Scientist: The target is the cupin type-2 domain-containing protein from Veillonella seminalis.
Target sequence: MANNIQELTNKEVQTVAVDKQADVKDLNSISAFPVGEFNKDYAQYFSGKSWLAPLNNEEVGIHNVTFEPTSRNDWHVHHGAGQILVVVGGKGWYQEAGKPAQALATGDVVYIAPEIKHWHGATADSYFSHLAMTVHKEGVSVTWMEPVTDAEYKDLKWEHK
Starting nanobody, numbered sequentially along the chain: QVQLVESGGGLVQAGGSLRLSCAVSGRTDSIKAFGWFRQAPGKEREFVAGITWSGRMSYVADSAKGRFTISRDNAKNSVYLQMDSLKPEDTALYYCAASLKDPAYGFDPEAFYNYWGQGTQVTVSS

Predicted starting complex, target first:
């Protein structure tokens, strides 16, 4: 009763440090957007836990995607349409194959062109939450590839400019 | 509750066509997406095609692209798979499936679907 009202009225812009065993209260403070439910449907394509909140399902599909620290998706490609990420909380990574990883922070916007092999996810010491936007049209799909290994991940040095 | 009943399977010669239907009943107002899967003897079940309730987003697996078309008729609560240029490799039990969620990362994973039909057999002879 009172807890849900208090959580709805708390509008924190600062990054919240997240315990490795995420608390629901900590998750709700990551951004102004809902965290949604555990991502059971696509969990096989993630190293670590993530949550999905559907925000729009009309012409542009919009989901808020939240990652616990170290959590990340596998390498993958979007077909038919690109994807836009809008970072709404925490610190994360985006990397295209063959390029250095890019540090992401709240307010960053990333356009991912179709057919570009990439991954994204949280830093080792922060949650990460971003909106994912994709045009709904015929022929839109995702091809999932290999996991991002711990060896690849642990060498990343976060420096946001 | 949602129930799915497939029909339209049968025996057809290579190069022929079939149209599968999936009749959807129950609480259809909660459904957000549909998919077709198939399982050949001795193989794992595989994704064939998917479509959102709105029809705005759809996808056909590479093995069937250009030959199969997924569509839906919301007035009849039905989903269709038009299969053209059939090959013996298309022989399988075909399943209709429905999801209560938008396909955030595509239609492929079986875990995305909440309801499954019993399947309809398609047999393509040489």
């Amino acid at each position: 009763m009172a807890n849900n009202i208090q959580e709805l009225t708390n509008k924190e812009v600062q990054t919240v440090a997240v315990d490795k065993q995420a608390d629901v209260k900590d998750l709700n403070s990551i951004s102004a957007f809902p965290v949604g439910e555990f991502n059971k449907d696509y969990a096989q394509y993630f190293s670590g836990k993530s949550w999905l909140a559907p925000l729009n399902n009309e012409e542009v599909g919009i989901h808020n995607v939240t990652f616990e620290p170290t959590s990340r998706n596998d390498w993958h490609v979007h077909h038919g349409a690109g994807q836009i990420l809008v970072v709404v909380g925490g610190k994360g990574w985006y990397q295209e194959a063959g390029k250095p990883a890019q540090a992401l922070a709240t307010g960053d916007v990333v356009y991912i062109a179709p057919e570009i092999k990439h991954w994204h996810g949280a830093t080792a010491d922060s949650y990460f939450s971003h909106l994912a936007m994709t045009v709904h049209k015929e022929g839109v799909s995702v091809t999932w590839m290999e996991p991002v290994t711990d060896a690849e991940y642990k060498d990343l040095k976060w420096e946001h400019k | 509750q949602v129930q799915l009943v497939e029909s339209g399977g049968g025996l057809v010669q290579a190069g022929g066509s079939l149209r599968l239907s999936c009749a959807v009943s129950g609480r259809t107002d909660s459904i957000k997406a549909f998919g077709w899967f198939r399982q050949a003897p001795g193989k794992e079940r595989e994704f064939v095609a998917g479509i959102t309730w709105s029809g705005r987003m759809s996808y056909v697996a590479d093995s069937a692209k250009g030959r199969f078309t997924i569509s839906r008729d919301n007035a009849k609560n039905s989903v269709y798979l038009q299969m053209d240029s059939l090959k013996p490799e298309d022989t399988a039990l075909y399943y209709c499936a429905a999801s209560l969620k938008d396909p955030a990362y595509g239609f492929d994973p079986e875990a995305f679907y909440n309801y499954w039909g019993q399947g309809t057999q398609v047999t393509v002879s040489s």
Nothing here has been made or tested in a laboratory; the structures and the binding effects alike are computed predictions. The first trial is G106→V, in CDR3 of the starting design. What does it do?

Colleague: It is predicted to weaken binding by a large margin, so the starting design stays the current lead. G106 uses its backbone to hydrogen-bond the target's Y42. With valine there, the model can't settle on a way for the binder to dock. Glycine has no side chain, so the likely trouble is the bulk that valine adds in a tight spot.

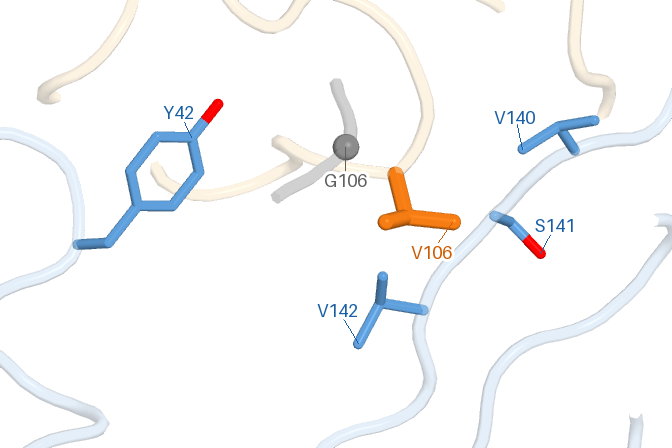
G106→V laid onto the earlier design's pose, with the old side chain in gray, the new one in orange and the target's Y42, V140, S141 and V142 in blue. Only one of the repeated predictions is pictured each time, with dashes for its possible hydrogen bonds; the text goes by what most predictions agree on, which may be fewer bonds.

Scientist: Next is P109→L, also in CDR3. P109 rests against the target's Y42.

Colleague: Binding is again predicted to weaken greatly, and the lead is unchanged. L109 actually touches more of the target, reaching both Y42 and Y45. The losses are among its neighbors: A104 gives up its backbone hydrogen bond to Y42, and A111 no longer packs against D41. Perhaps the larger side chain gains its own contact by disturbing the rest of the loop.

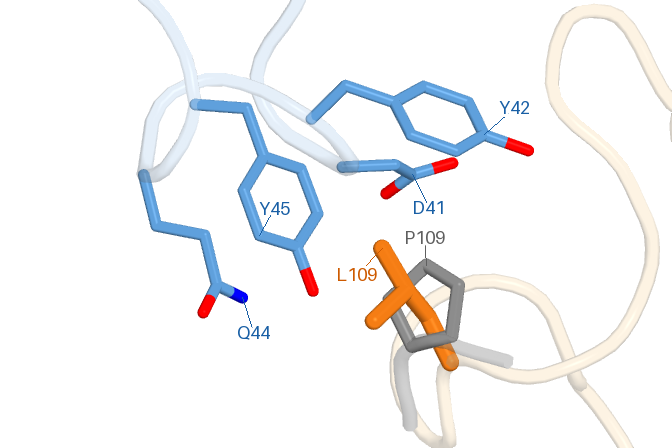
P109→L beside the target's D41, Y42, Q44 and Y45.

Scientist: The following trial moves to CDR2 with S54→N/M57→Q. In the lead, S54 has no steady contact, while M57 packs on the target's H136, K137 and V140.

Colleague: This pair is predicted to strengthen binding clearly, and it becomes the current lead. The side chain of N54 hydrogen-bonds to the backbone of the target's N57. Q57 gives up K137 and V140 but keeps H136, now with a hydrogen bond as well. Nearby, R56 also packs on E58, and F112 on D41. Polar side chains probably suit this polar patch, though the trial can't say which substitution matters more.

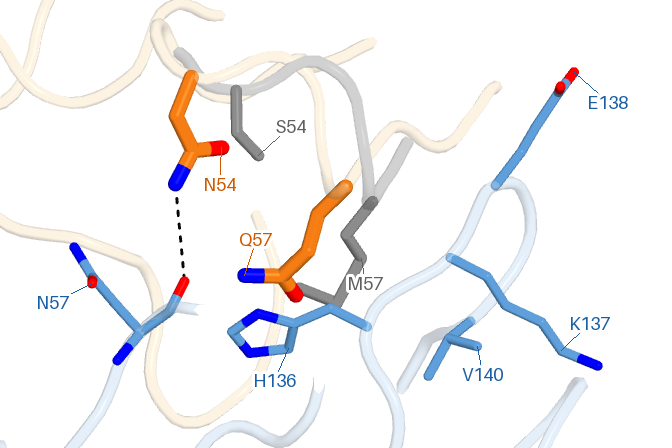
M57→Q and S54→N near the target's N57, H136, K137, E138 and V140.

Scientist: On that lead, consider G106→P/A111→I. Both residues are in CDR3: G106 has its backbone bond to Y42, and A111 packs on D41.

Colleague: The pair is predicted to weaken binding severely, so the lead stands. No reliable docked arrangement emerges, and neither old contact can be counted on. Proline, like valine, puts bulk where glycine had none, which may be part of the problem, but isoleucine at 111 could contribute too.

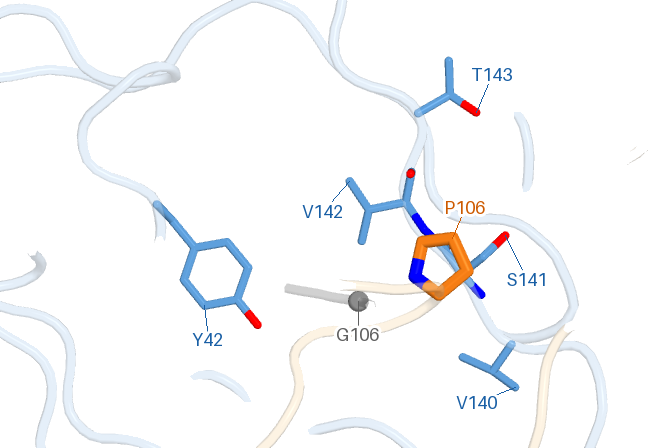
G106→P laid onto the earlier design's pose, with the target's Y42, V140, S141, V142 and T143.

Scientist: What about S58→G/D102→T/P109→R, one substitution in CDR2 and two in CDR3?

Colleague: Together they are predicted to weaken binding by a wide margin, and the lead is kept. In the lead, S58 pairs backbone to backbone with the target's G139, D102 hydrogen-bonds to and packs on N57, and P109 packs on Y42 and Y45. The model doesn't place the triple variant with any certainty. Threonine lacks aspartate's charge, and arginine is far bulkier than proline, but no single change can be blamed.

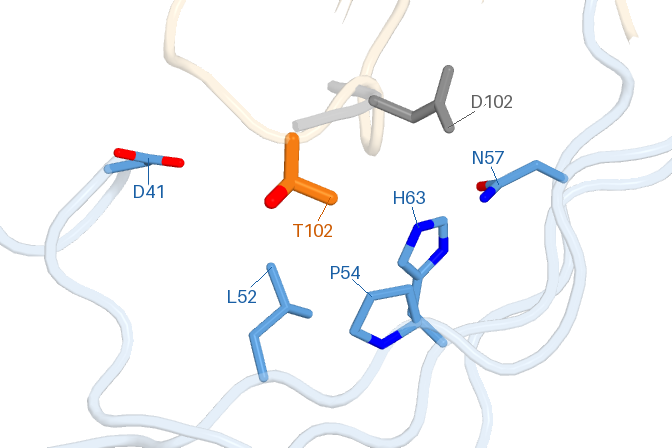
D102→T near the target's D41, L52, P54, N57 and H63.

Scientist: Then comes Q57→F/S58→T/A104→M, with two substitutions in CDR2 and one in CDR3.

Colleague: Predicted binding drops sharply, so the lead doesn't change. Q57 was bonded to H136, S58 was paired with the backbone of G139, and A104 made a backbone hydrogen bond to Y42 while packing on H63. None of these survives in a trustworthy pose. All three new side chains are larger, so crowding is a fair guess, but the trial can't say where.

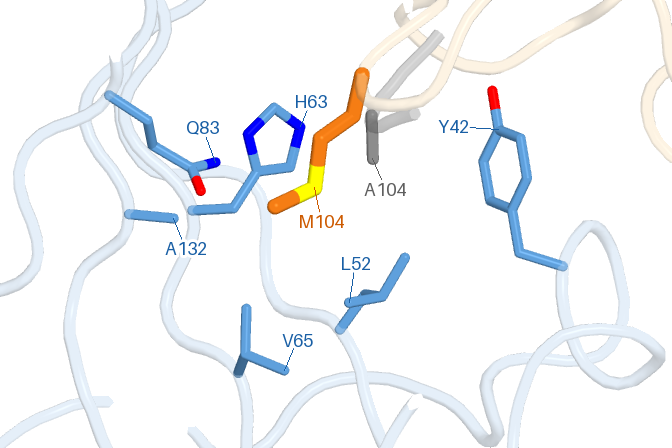
A104→M with the target's Y42, L52, H63, V65, Q83 and A132.

Scientist: The next trial pairs Y59→Q in CDR2 with A111→K in CDR3. Y59 packs on the target's G139 and S141.

Colleague: The prediction is much weaker binding, and the lead holds. Q59 keeps S141 but loses G139. K111 has only slight contact with K40 and D41, where alanine packed on D41. Elsewhere, K101 loses a salt bridge with E37, and P109 lets go of Y45. Glutamine offers less surface than tyrosine's ring, and a lysine near K40 brings like charges together; either could hurt.

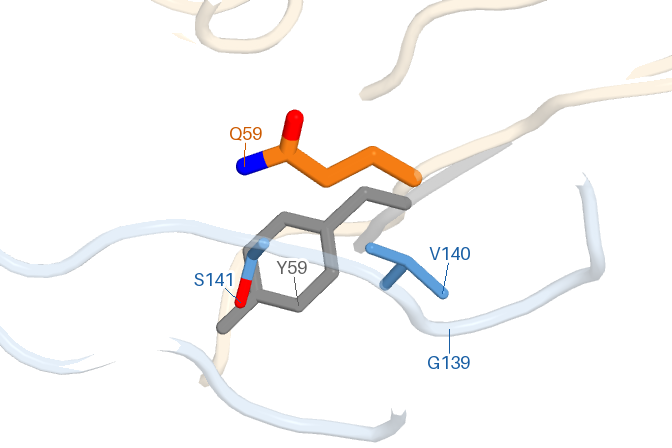
Y59→Q beside the target's G139, V140 and S141.

Scientist: Now three in CDR3: K101→R/G106→E/A111→G. K101 has salt bridges with the target's E37 and D41.

Colleague: This set is predicted to weaken binding heavily, leaving the lead in place. R101 packs on D41 without a salt bridge, and G111 has no steady contact. E106 finds new partners, packing on S141 and hydrogen-bonding to the backbone of V142, but G106's bond to Y42 is gone. The whole pose shifts, and in CDR2 N54 loses its bond to N57 and R56 its packing on E58 and E59. The new side chain at 106 may help force that shift, but the three changes can't be separated here.

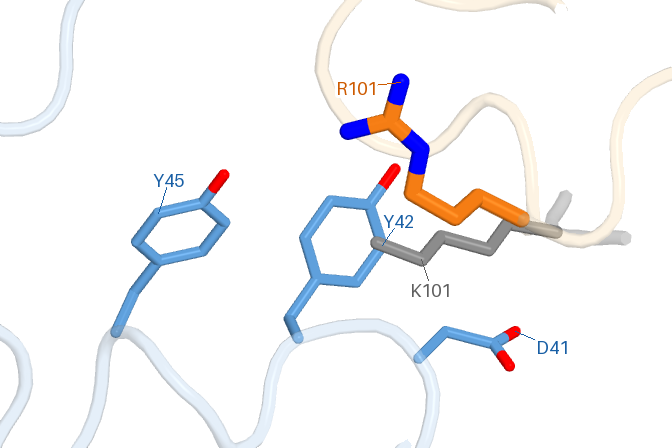
K101→R, with the old binder laid onto the new pose, near the target's D41, Y42 and Y45.

Scientist: And K101→R on its own?

Colleague: Alone, it is predicted to strengthen binding clearly, and the lead now carries R101. So this substitution is unlikely to be what sank the previous set. R101 keeps the salt bridge with D41 and packs on it too, but loses E37 and sits close to the like-charged K40. The contacts don't fully explain the gain; arginine's larger charged group covering D41 is one possible reason.

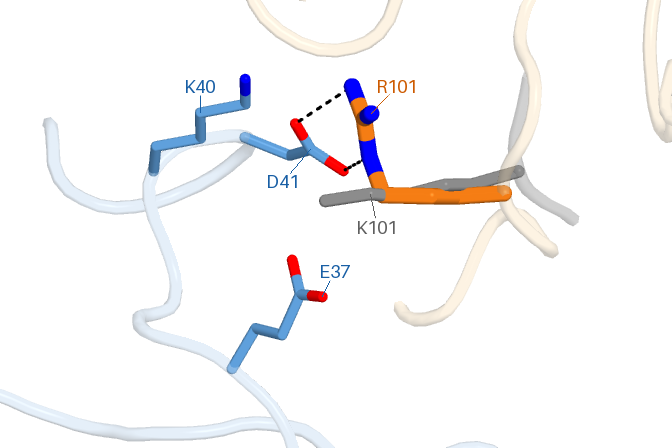
K101→R with the target's E37, K40 and D41.

Scientist: Next is W53→S/D102→W, in CDR2 and CDR3. W53 makes no steady contact, and D102 hydrogen-bonds to and packs on the target's N57.

Colleague: Predicted binding stays about the same, so the lead isn't replaced. S53 is as idle as the tryptophan was. W102 loses the hydrogen bond but packs on both P54 and N57, and A104 now also packs on L52. The tryptophan's broad aromatic surface probably makes up for the lost polar contact.

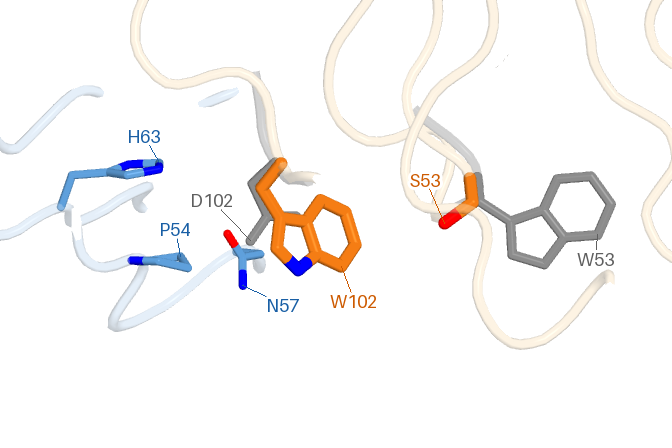
D102→W and W53→S near the target's P54, N57 and H63.

Scientist: W53→S returns in the next trial, this time with A111→V.

Colleague: Here binding is predicted to weaken greatly, and the lead remains. No dependable pose comes out, so A111's packing on D41 can't be relied on. Since W53→S did no evident harm alongside D102→W, suspicion falls on valine, whose extra bulk may not fit at 111.

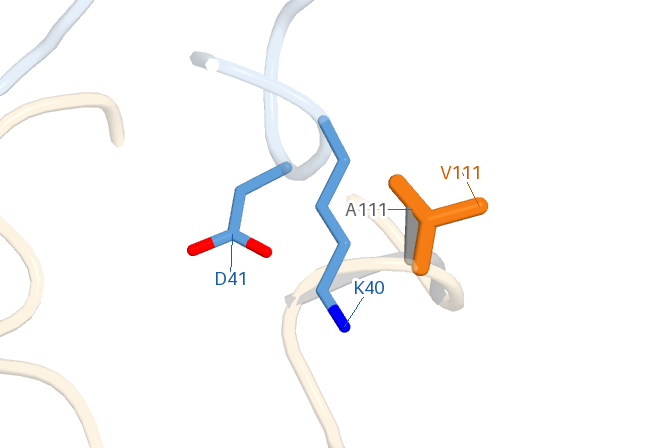
A111→V laid onto the earlier design's pose, with the target's K40 and D41.

Scientist: F112→V is tried alone. F112, in CDR3, packs on the target's D41.

Colleague: It is predicted to weaken binding by a large amount; the lead survives. V112 has no steady contact, and the binder shifts. A104 and Y105 pick up packing on Y42 and V142, but R56 loses its backbone pairing with K137 and its packing on E58, and Y59 loses G139. Valine is smaller and has no ring, so it probably can't hold the loop against D41 as phenylalanine does.

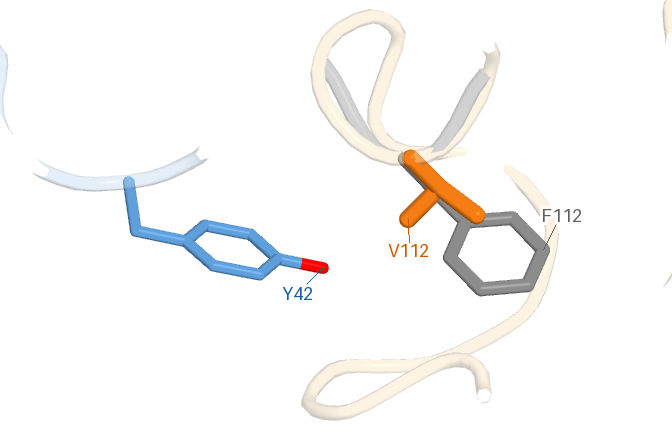
F112→V, with the old binder laid onto the new pose, beside the target's Y42.

Scientist: What happens with Y105→V/F112→K? Y105 packs on the target's Y42, F46, L52 and W144, and its backbone bonds to Y42.

Colleague: A large loss of binding is predicted, and the lead stays put. The model no longer docks the binder convincingly. Valine offers much less surface than tyrosine to that mostly aromatic pocket, a plausible cause, but position 112 has already proved sensitive, so the blame may be shared.

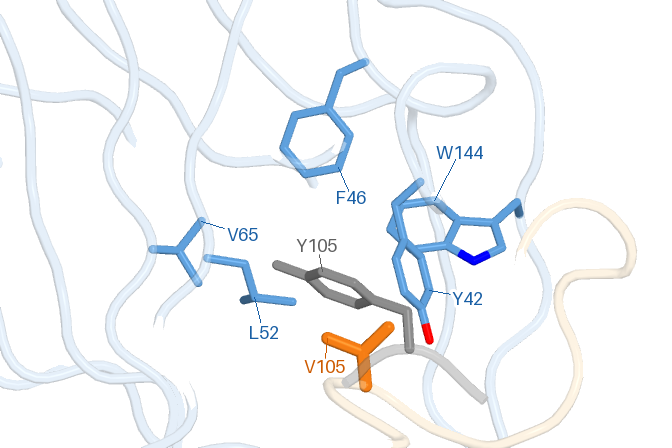
Y105→V with the target's Y42, F46, L52, V65 and W144.

Scientist: The next trial is W53→S/D102→W/N114→D. N114, in CDR3, has no steady contact in the lead.

Colleague: The trio is predicted to strengthen binding clearly, and it becomes the current lead. S53 and W102 behave as they did when tried as a pair, with W102 on P54 and N57 and A104 reaching L52. What's new is a salt bridge between D114 and the target's K40. As the pair alone changed little, the gain seems to come from N114→D, probably because its negative charge answers K40.

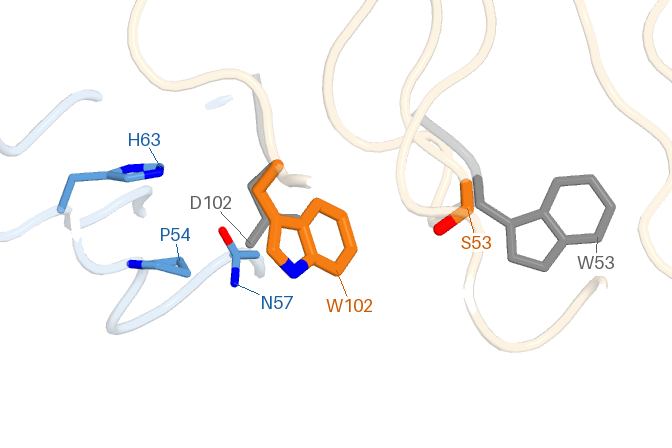
D102→W and W53→S near the target's P54, N57 and H63.

Scientist: On that lead, R56→P/Y105→R changes one residue in each loop.

Colleague: It is predicted to weaken binding drastically, so the lead is kept. R56 had salt bridges with E58 and E59 and a backbone pairing with K137, while Y105 filled the pocket around Y42, F46 and W144. No credible pose remains. Proline carries no charge to meet the two glutamates, and arginine lacks tyrosine's ring, but their effects can't be told apart.

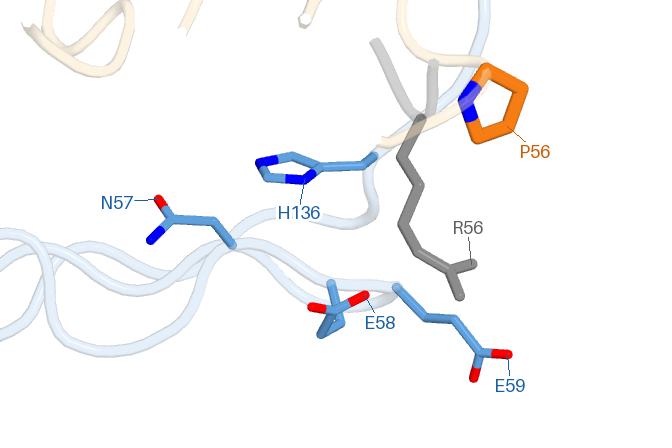
R56→P laid onto the earlier design's pose, with the target's N57, E58, E59 and H136.

Scientist: Which design ends up best overall?

Colleague: The one with S53, N54, Q57, R101, W102 and D114, predicted to bind far more strongly than the starting nanobody.
Final sequence: QVQLVESGGGLVQAGGSLRLSCAVSGRTDSIKAFGWFRQAPGKEREFVAGITSNGRQSYVADSAKGRFTISRDNAKNSVYLQMDSLKPEDTALYYCAASLRWPAYGFDPEAFYDYWGQGTQVTVSS

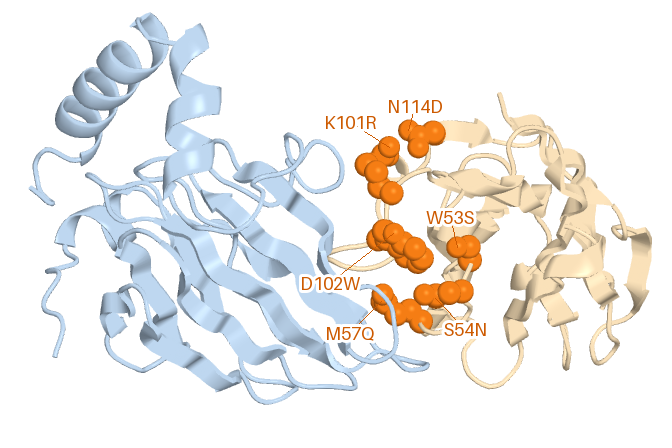
The whole final complex, target in pale blue and binder in pale orange, with the side chains that differ from the start as orange spheres.

Scientist: So what does this target want from a binder?

Colleague: The predictions favor matching charge at the rim. R56 faces E58 and E59, R101 faces D41, and D114 faces K40. In CDR2, polar N54 and Q57 suit N57 and H136, though they were only tried together, while S58 and Y59 hold the strand around G139 and S141.

In CDR3, they favor an aromatic Y105 among Y42, F46 and W144, and an aromatic F112 against D41. Position 102 accepts tryptophan over P54 and N57 without a clear gain. G106 is best left as glycine: valine alone was harmful, and proline and glutamate failed in company. P109 is best kept too, since leucine alone cost a lot despite touching more of the target.

Small A104 and A111 also look worth keeping. Every replacement tried there did badly, but always alongside other substitutions, so that advice is less certain. The same doubt covers S58, Y59, R56 and Y105. Above all, avoid judging a substitution by its own new contacts, because several here came with losses elsewhere in the interface.